# Refining a nanobody against a DUF4468 domain-containing protein

The target, a DUF4468 domain-containing protein from Bacteroidota: MKSIPLVALILLSSGLFAQDLAELDRRNGFKDLKLGTPIDSVQGAVFKKEIKEKNEFPAKLYEVENDAYKTIGEVRVKKIEVKTYKDKVYEIIVITQKDIRLMKGMEKSFGKPAYMTPTDSYNWNTKTLSLTFRDHSKNELRLTYRCYPLLQQMRLDKGKKIDDIAADF

The starting nanobody: QGQLVESGGGLVQPGGSLRLSCADAGSFFFLSTVAWYRQAPGKERELVARISYDGSTDYADFVKGRFTISRDNAKSTLYLQMNSLKPEDTAMYYCARRPMFSDRPYAYWGQGTRVTVSA

Predicted complex (target, then binder):
Amino acid sequence: MKSIPLVALILLSSGLFAQDLAELDRRNGFKDLKLGTPIDSVQGAVFKKEIKEKNEFPAKLYEVENDAYKTIGEVRVKKIEVKTYKDKVYEIIVITQKDIRLMKGMEKSFGKPAYMTPTDSYNWNTKTLSLTFRDHSKNELRLTYRCYPLLQQMRLDKGKKIDDIAADF
Amino acid sequence: QGQLVESGGGLVQPGGSLRLSCADAGSFFFLSTVAWYRQAPGKERELVARISYDGSTDYADFVKGRFTISRDNAKSTLYLQMNSLKPEDTAMYYCARRPMFSDRPYAYWGQGTRVTVSA
């Protein structure tokens, strides 16, 4: 449980801290591809395979083929994938070519990220989502949006299954 | 995480030249400030030169135009051209990388390459 010093309360009331995170929350995804939406509303989604989030929660992987997502400004997007839980998007993965302008654009939009030394990656966190920026492979970068409410729903659903088992004894 | 490997050290006479290289296996070399440090026996590690992700450079005063730092982002490689070498340049030379927005001065270090300048 974090505490906020009295001086920091004034900054929070001025909106300085919230403005950096508020834009990421407002966008809630990549362009018009939004976290928490039904997969049926994602134009160009093509089912690829079933997966397990954290080796436990059944999920599905889709590739998104849509001309609207081929670039970020002048930076080429090579691939977009989404992961769904109960047919709602909980993760958006955007693979790009290397370009320093990606970080400059994200800093302008969302402010400075946290740098994560163990994984050599960059992260922005809000109460409802994260955006992670890291290497993907040799000449590619990866942006990953994750939806915290749906990840929480996975944990709640696991608890209900345990409750149902307990109820049948 | 990230691996830095130096090479190009060796034994050289005063006035000679060496070119050091540092290869980085990580993908975020291009978003990093990279630097050469050196450490002589019994002395503190000291900055020799650094080059930022935007290409700007900074040299220690003792370099006095004798060394040139450069980088090749396509090969993720940092270089140090060392000319007019002096015995006091004898040291282990280390490569270091500081990713953009890292709160640590340099998070990644190589194991070093030895430079010996003697008659």

Numbering is sequential along each chain and follows no antibody scheme. The target site mixes nonpolar and aromatic residues (I100, M103, Y115, Y122, F133, L141) with charged ones (K98, E107, D120, R134, D135). The nanobody meets it mainly through its CDR1 and CDR3 loops.

Each candidate is compared with the baseline, the best design so far. All structures and outcomes here come from computed predictions, not from measured affinities.

## 1. Y108W

Y108W, in CDR3, gives a predicted gain and becomes the baseline. The tyrosine hydrogen-bonds to target Y115 and the backbone of T117. Tryptophan keeps the Y115 bond and trades the other for packing against target T117 and D120, so its broader ring probably covers this surface better.

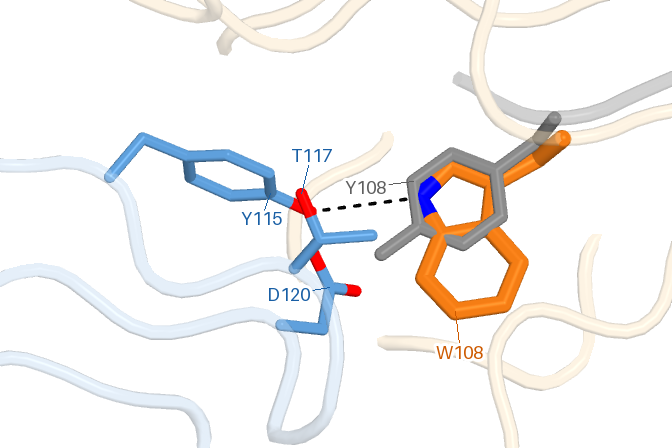
Y108W, with the old side chain in gray, the new one in orange, and target Y115, T117 and D120 in blue. Only one of the repeated predictions is pictured each time, with dashes for its possible hydrogen bonds; some don't hold up in repeat predictions, and the text doesn't count them.

## 2. D54E

D54E, in CDR2, is predicted to be neutral and is not kept. Aspartate has no lasting partner, while the longer glutamate forms a salt bridge with target K104. The attraction may only just repay the cost of shedding water and ordering flexible side chains.

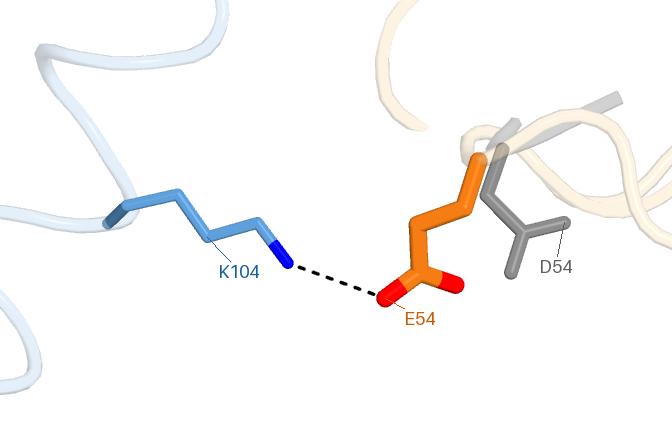
D54E beside target K104.

## 3. S27G+F30H

Changing CDR1 with S27G+F30H brings a large predicted loss, so the baseline stands. Binder S27 lies against target D135, and F30 against target K98, D99, I100 and L141. The candidate cannot be placed reliably. Glycine may loosen the loop and polar histidine may suit the patch poorly, but their effects cannot be separated.

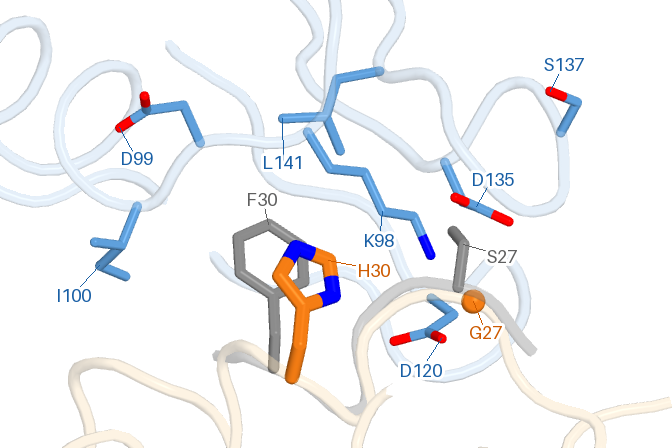
S27G+F30H with target residues including K98, I100, D135 and L141.

## 4. F28N+M100P+D103P

F28N+M100P+D103P is predicted to be strongly deleterious and is dropped. In the baseline, CDR1's F28 rests among target D120, Y122, F133, R134 and L141. In CDR3, the M100 backbone hydrogen-bonds to target Y122, and D103 has no regular partner. No trustworthy complex emerges, but asparagine plausibly sacrifices nonpolar packing, while proline, which is rigid and lacks a backbone NH, may distort CDR3.

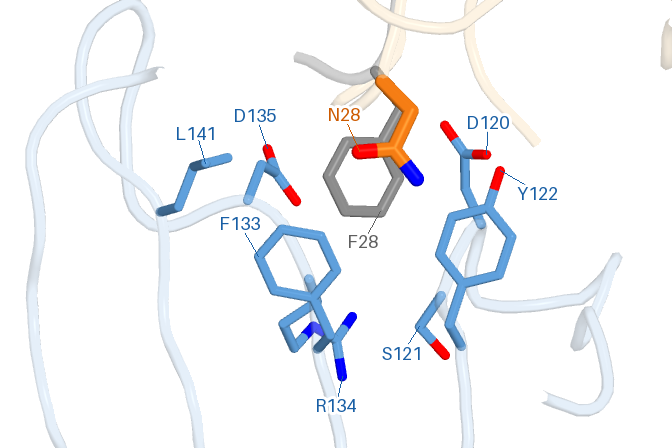
F28N overlaid on the baseline pose, near target Y122, F133 and L141.

## 5. F30R

F30R alone produces a large predicted loss and is discarded. The candidate's position on the target is uncertain. Because the original ring touches target I100 and L141, a likely cause is putting a charge against nonpolar surface, perhaps with repulsion from target K98.

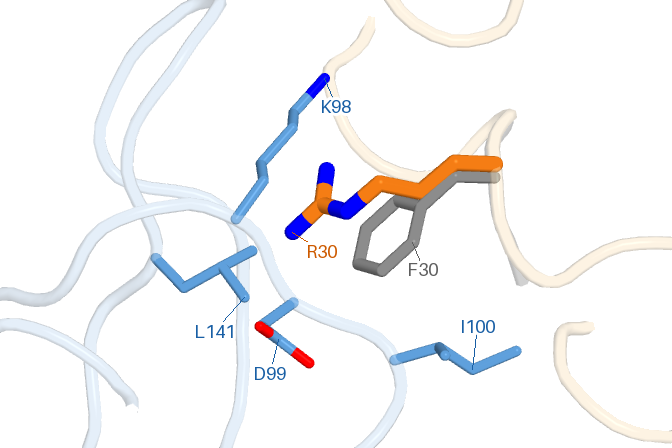
F30R overlaid on the baseline pose, with target K98, D99, I100 and L141.

## 6. F28L+M100I

F28L+M100I is predicted to be beneficial, and both changes are carried forward. Binder L28 retains contact with target Y122, F133 and R134, leaves D120 and L141, and picks up D135. Binder I100 preserves the backbone bond to target Y122 and now also presses against that residue. These compact nonpolar side chains may fit around it better, though neither can be credited alone.

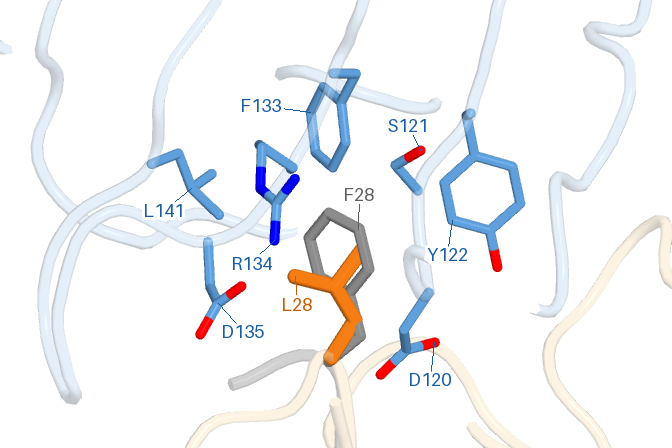
F28L among target residues including Y122, F133, R134 and D135.

## 7. F101Y+D103E+A107P

With F101Y+D103E+A107P in CDR3, the result is a predicted gain and a new baseline. Binder Y101 stays against target E107, K112, P113 and Y122, loses M103, and adds a hydrogen bond to E107. Binder position 103 remains unengaged, and 107 still only grazes target T117. A hydroxyl meeting a carboxylate is an appealing explanation, but proline may also stiffen the loop usefully.

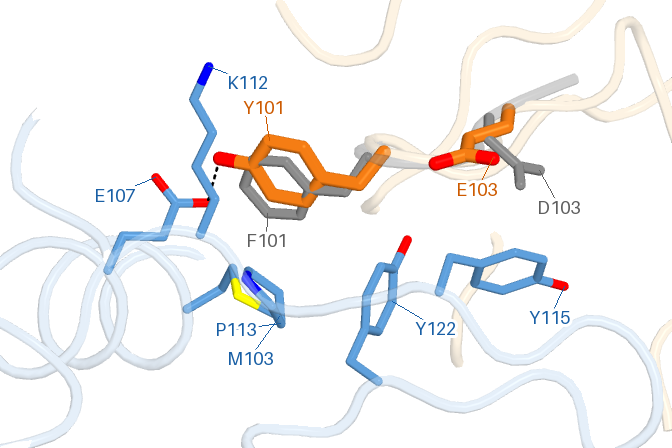
F101Y+D103E with target residues including M103, E107, P113 and Y122.

## 8. R98S

R98S makes no appreciable predicted difference and is not adopted. Neither side chain at this CDR3 position engages the target consistently, which may explain the tolerance.

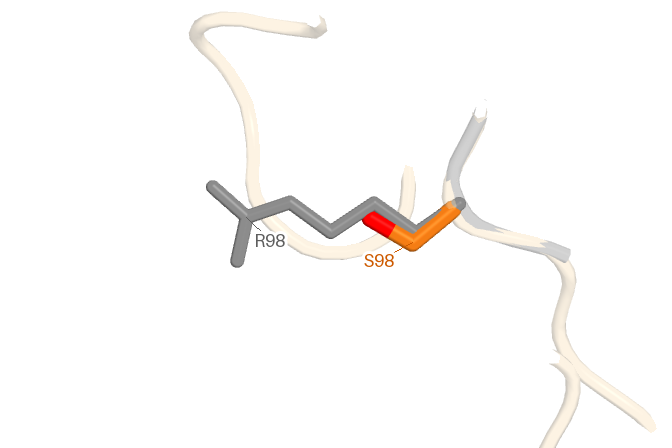
R98S, with no target residue near enough to draw.

## 9. L31F+P99K+Y101R

A large predicted loss follows L31F+P99K+Y101R, leaving the baseline unchanged. Binder L31 nestles against target I100, M103 and F133, binder P99 meets target Y115, and binder Y101 bonds to target E107. The candidate has no dependable placement. Crowding at 31, lost rigidity at 99 or new positive charge near target K112 could each contribute.

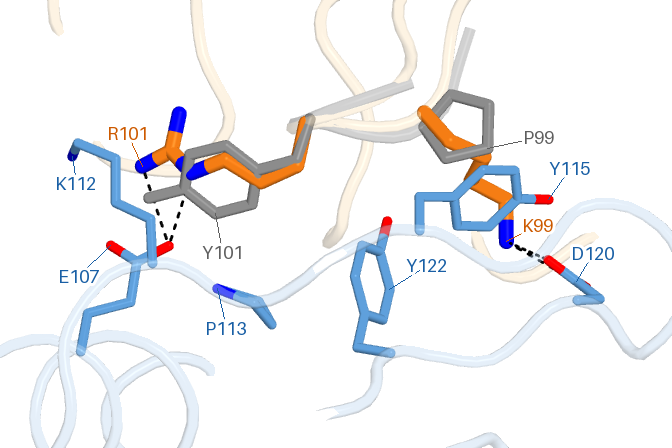
P99K+Y101R with target residues including E107, K112, Y115 and Y122.

## 10. S27V+P107A

S27V+P107A is predicted to be deleterious and is set aside. Serine lightly brushes target K98 and D135, whereas valine settles against D135. Alanine, like proline, only skims target T117. These contacts do not explain the loss, although removing proline might make CDR3 more flexible.

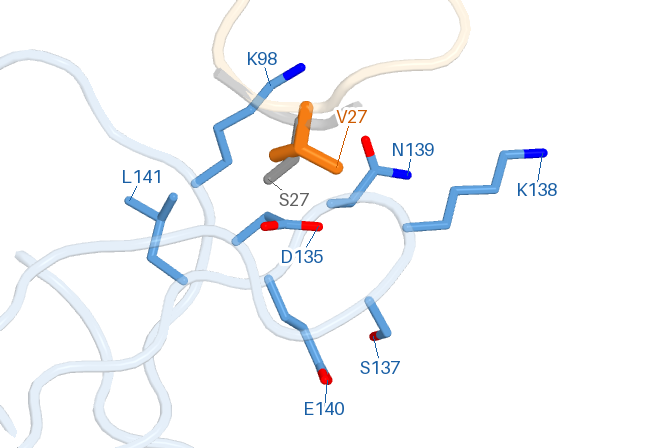
S27V with target residues including K98, D135 and S137.

## 11. Y101N

Y101N registers a predicted loss, so tyrosine stays. Asparagine hydrogen-bonds to the backbone of target P113 but gives up the E107 bond and the packing against E107, K112, P113 and Y122. A small polar group apparently cannot replace the ring.

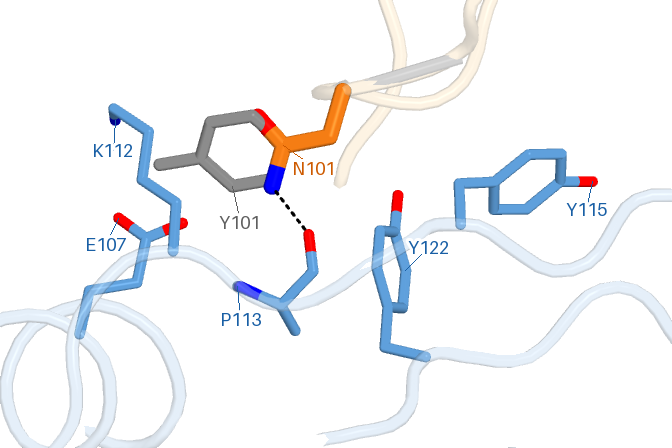
Y101N with target E107, K112, P113, Y115 and Y122.

## 12. D54E

On the current baseline, D54E is again predicted to be neutral and is left out. This time neither residue holds a target contact, suggesting that the earlier salt bridge is marginal.

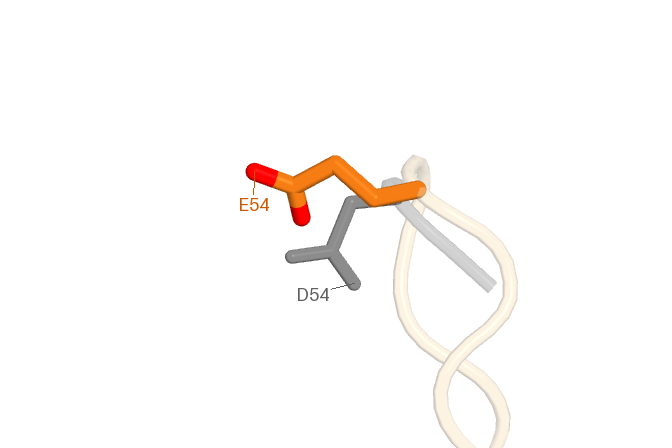
D54E, with no target residue within drawing range.

## 13. Y53R

The CDR2 change Y53R gives neither a predicted gain nor a loss and is not retained. Tyrosine's faint contact with target I100 disappears. Elsewhere, binder L31 also loses target I100, while the backbone of binder N73 gains a hydrogen bond to target K98. These shifts may offset one another.

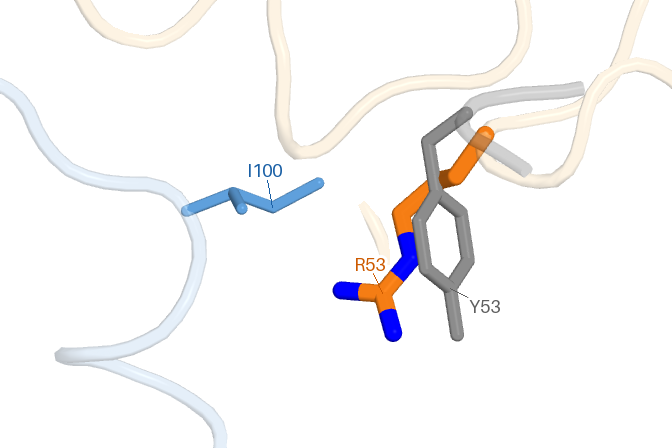
Y53R beside target I100.

## 14. F30T

F30T leads to a predicted loss, and phenylalanine remains. The ring covers target K98, I100 and L141, whereas threonine hardly reaches I100. Binder S27 gains contacts with target S137, K138 and E140, but these seem unable to make up for the missing nonpolar bulk.

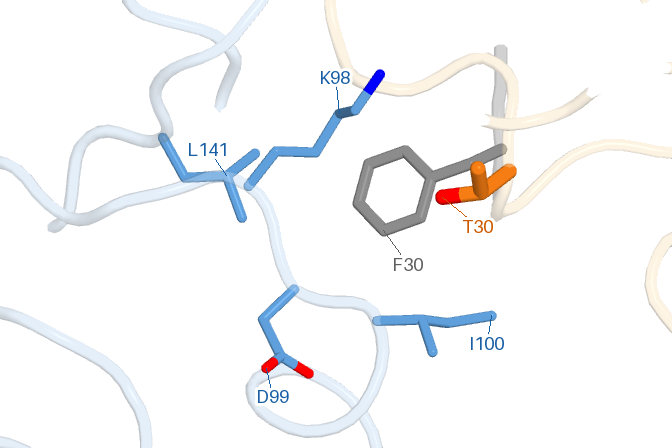
F30T with target K98, D99, I100 and L141.

## 15. R97A

R97A, in CDR3, is predicted to be deleterious and is not kept. Arginine forms a salt bridge with target D120, and alanine offers no replacement. Losing that pair probably outweighs the new contacts between binder S27 and target S137 and K138.

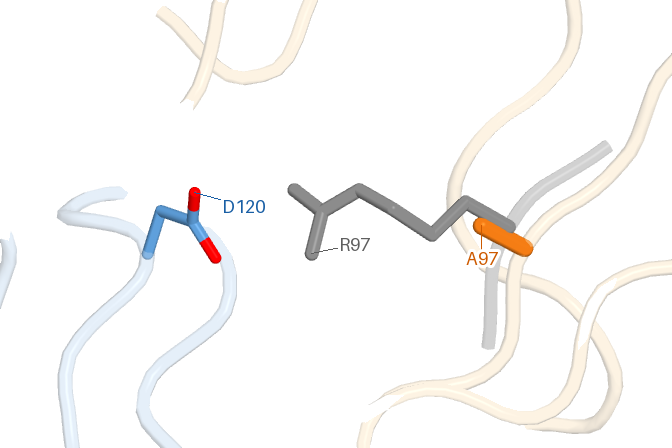
R97A beside target D120.

## 16. L28N+I100P

For L28N+I100P the predicted loss is large, and the baseline holds. The model cannot settle on a convincing complex. Asparagine probably suits target Y122 and F133 less well than leucine, and proline may disrupt the backbone bond to Y122. Candidate 4 contains the same pair of residues, so neither is tested alone.

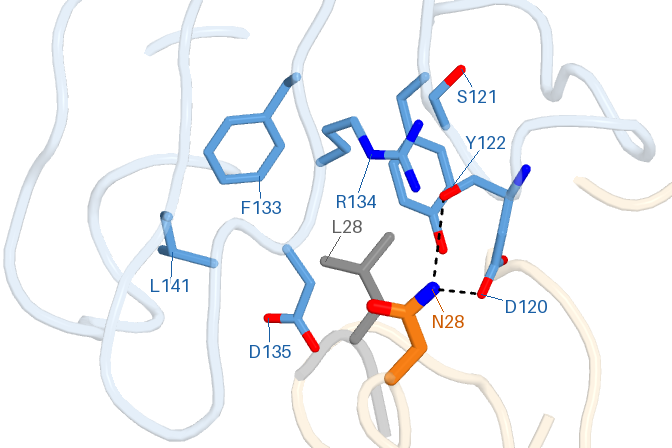
L28N among target residues including Y122, F133, R134 and D135.

## 17. R97N

R97N is predicted to be strongly deleterious and is rejected. The salt bridge to target D120 disappears, and binder L28 loses target F133, although binder S27 gains contacts with target K98, S137 and K138. Together with R97A, this suggests that the position needs arginine's charge, its reach, or both.

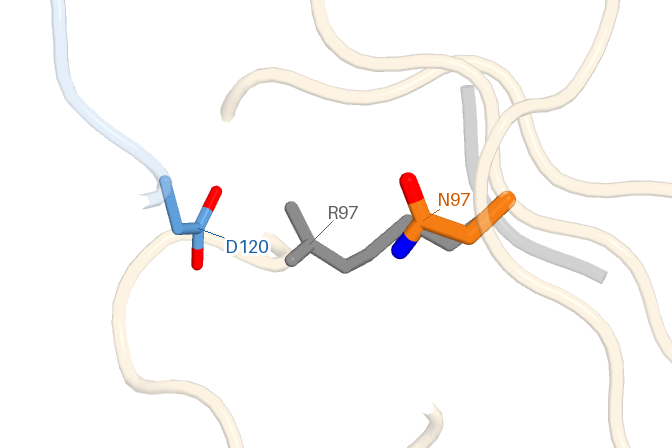
R97N beside target D120.

## What this target wants from a binder

Candidate 7 is the overall best. It carries F28L+M100I+F101Y+D103E+A107P+Y108W and shows a large predicted gain over the start, with a confidently modelled interface.

Its sequence: QGQLVESGGGLVQPGGSLRLSCADAGSLFFLSTVAWYRQAPGKERELVARISYDGSTDYADFVKGRFTISRDNAKSTLYLQMNSLKPEDTAMYYCARRPIYSERPYPWWGQGTRVTVSA

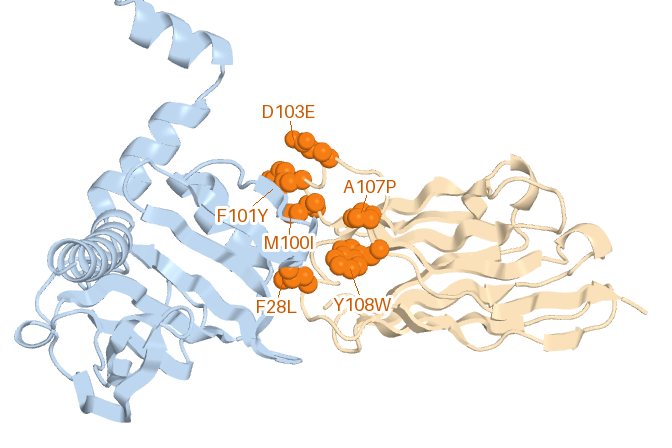
The final complex, with the target pale blue, the binder pale orange, and side chains that differ from the start as orange spheres.

In CDR1, the predictions favor nonpolar side chains: L28 against target Y122 and F133, a bulky F30 over target I100 and L141, and L31 beside target M103. The evidence is most direct for F30, which is tested alone.

In CDR3, they favor R97 paired with target D120, and aromatic residues that both pack and hydrogen-bond: Y101 at target E107 and W108 at target Y115. The best design also has P99 against target Y115, I100 with its backbone bonded to target Y122, and P107, although these are only varied in combination.

The predictions argue against charged or small polar residues at binder position 30, short neutral ones at 97, and losing the ring at 101. They also disfavor asparagine at 28 combined with proline at 100. Binder positions 53, 54 and 98 tolerate the changes tried but offer no predicted gain.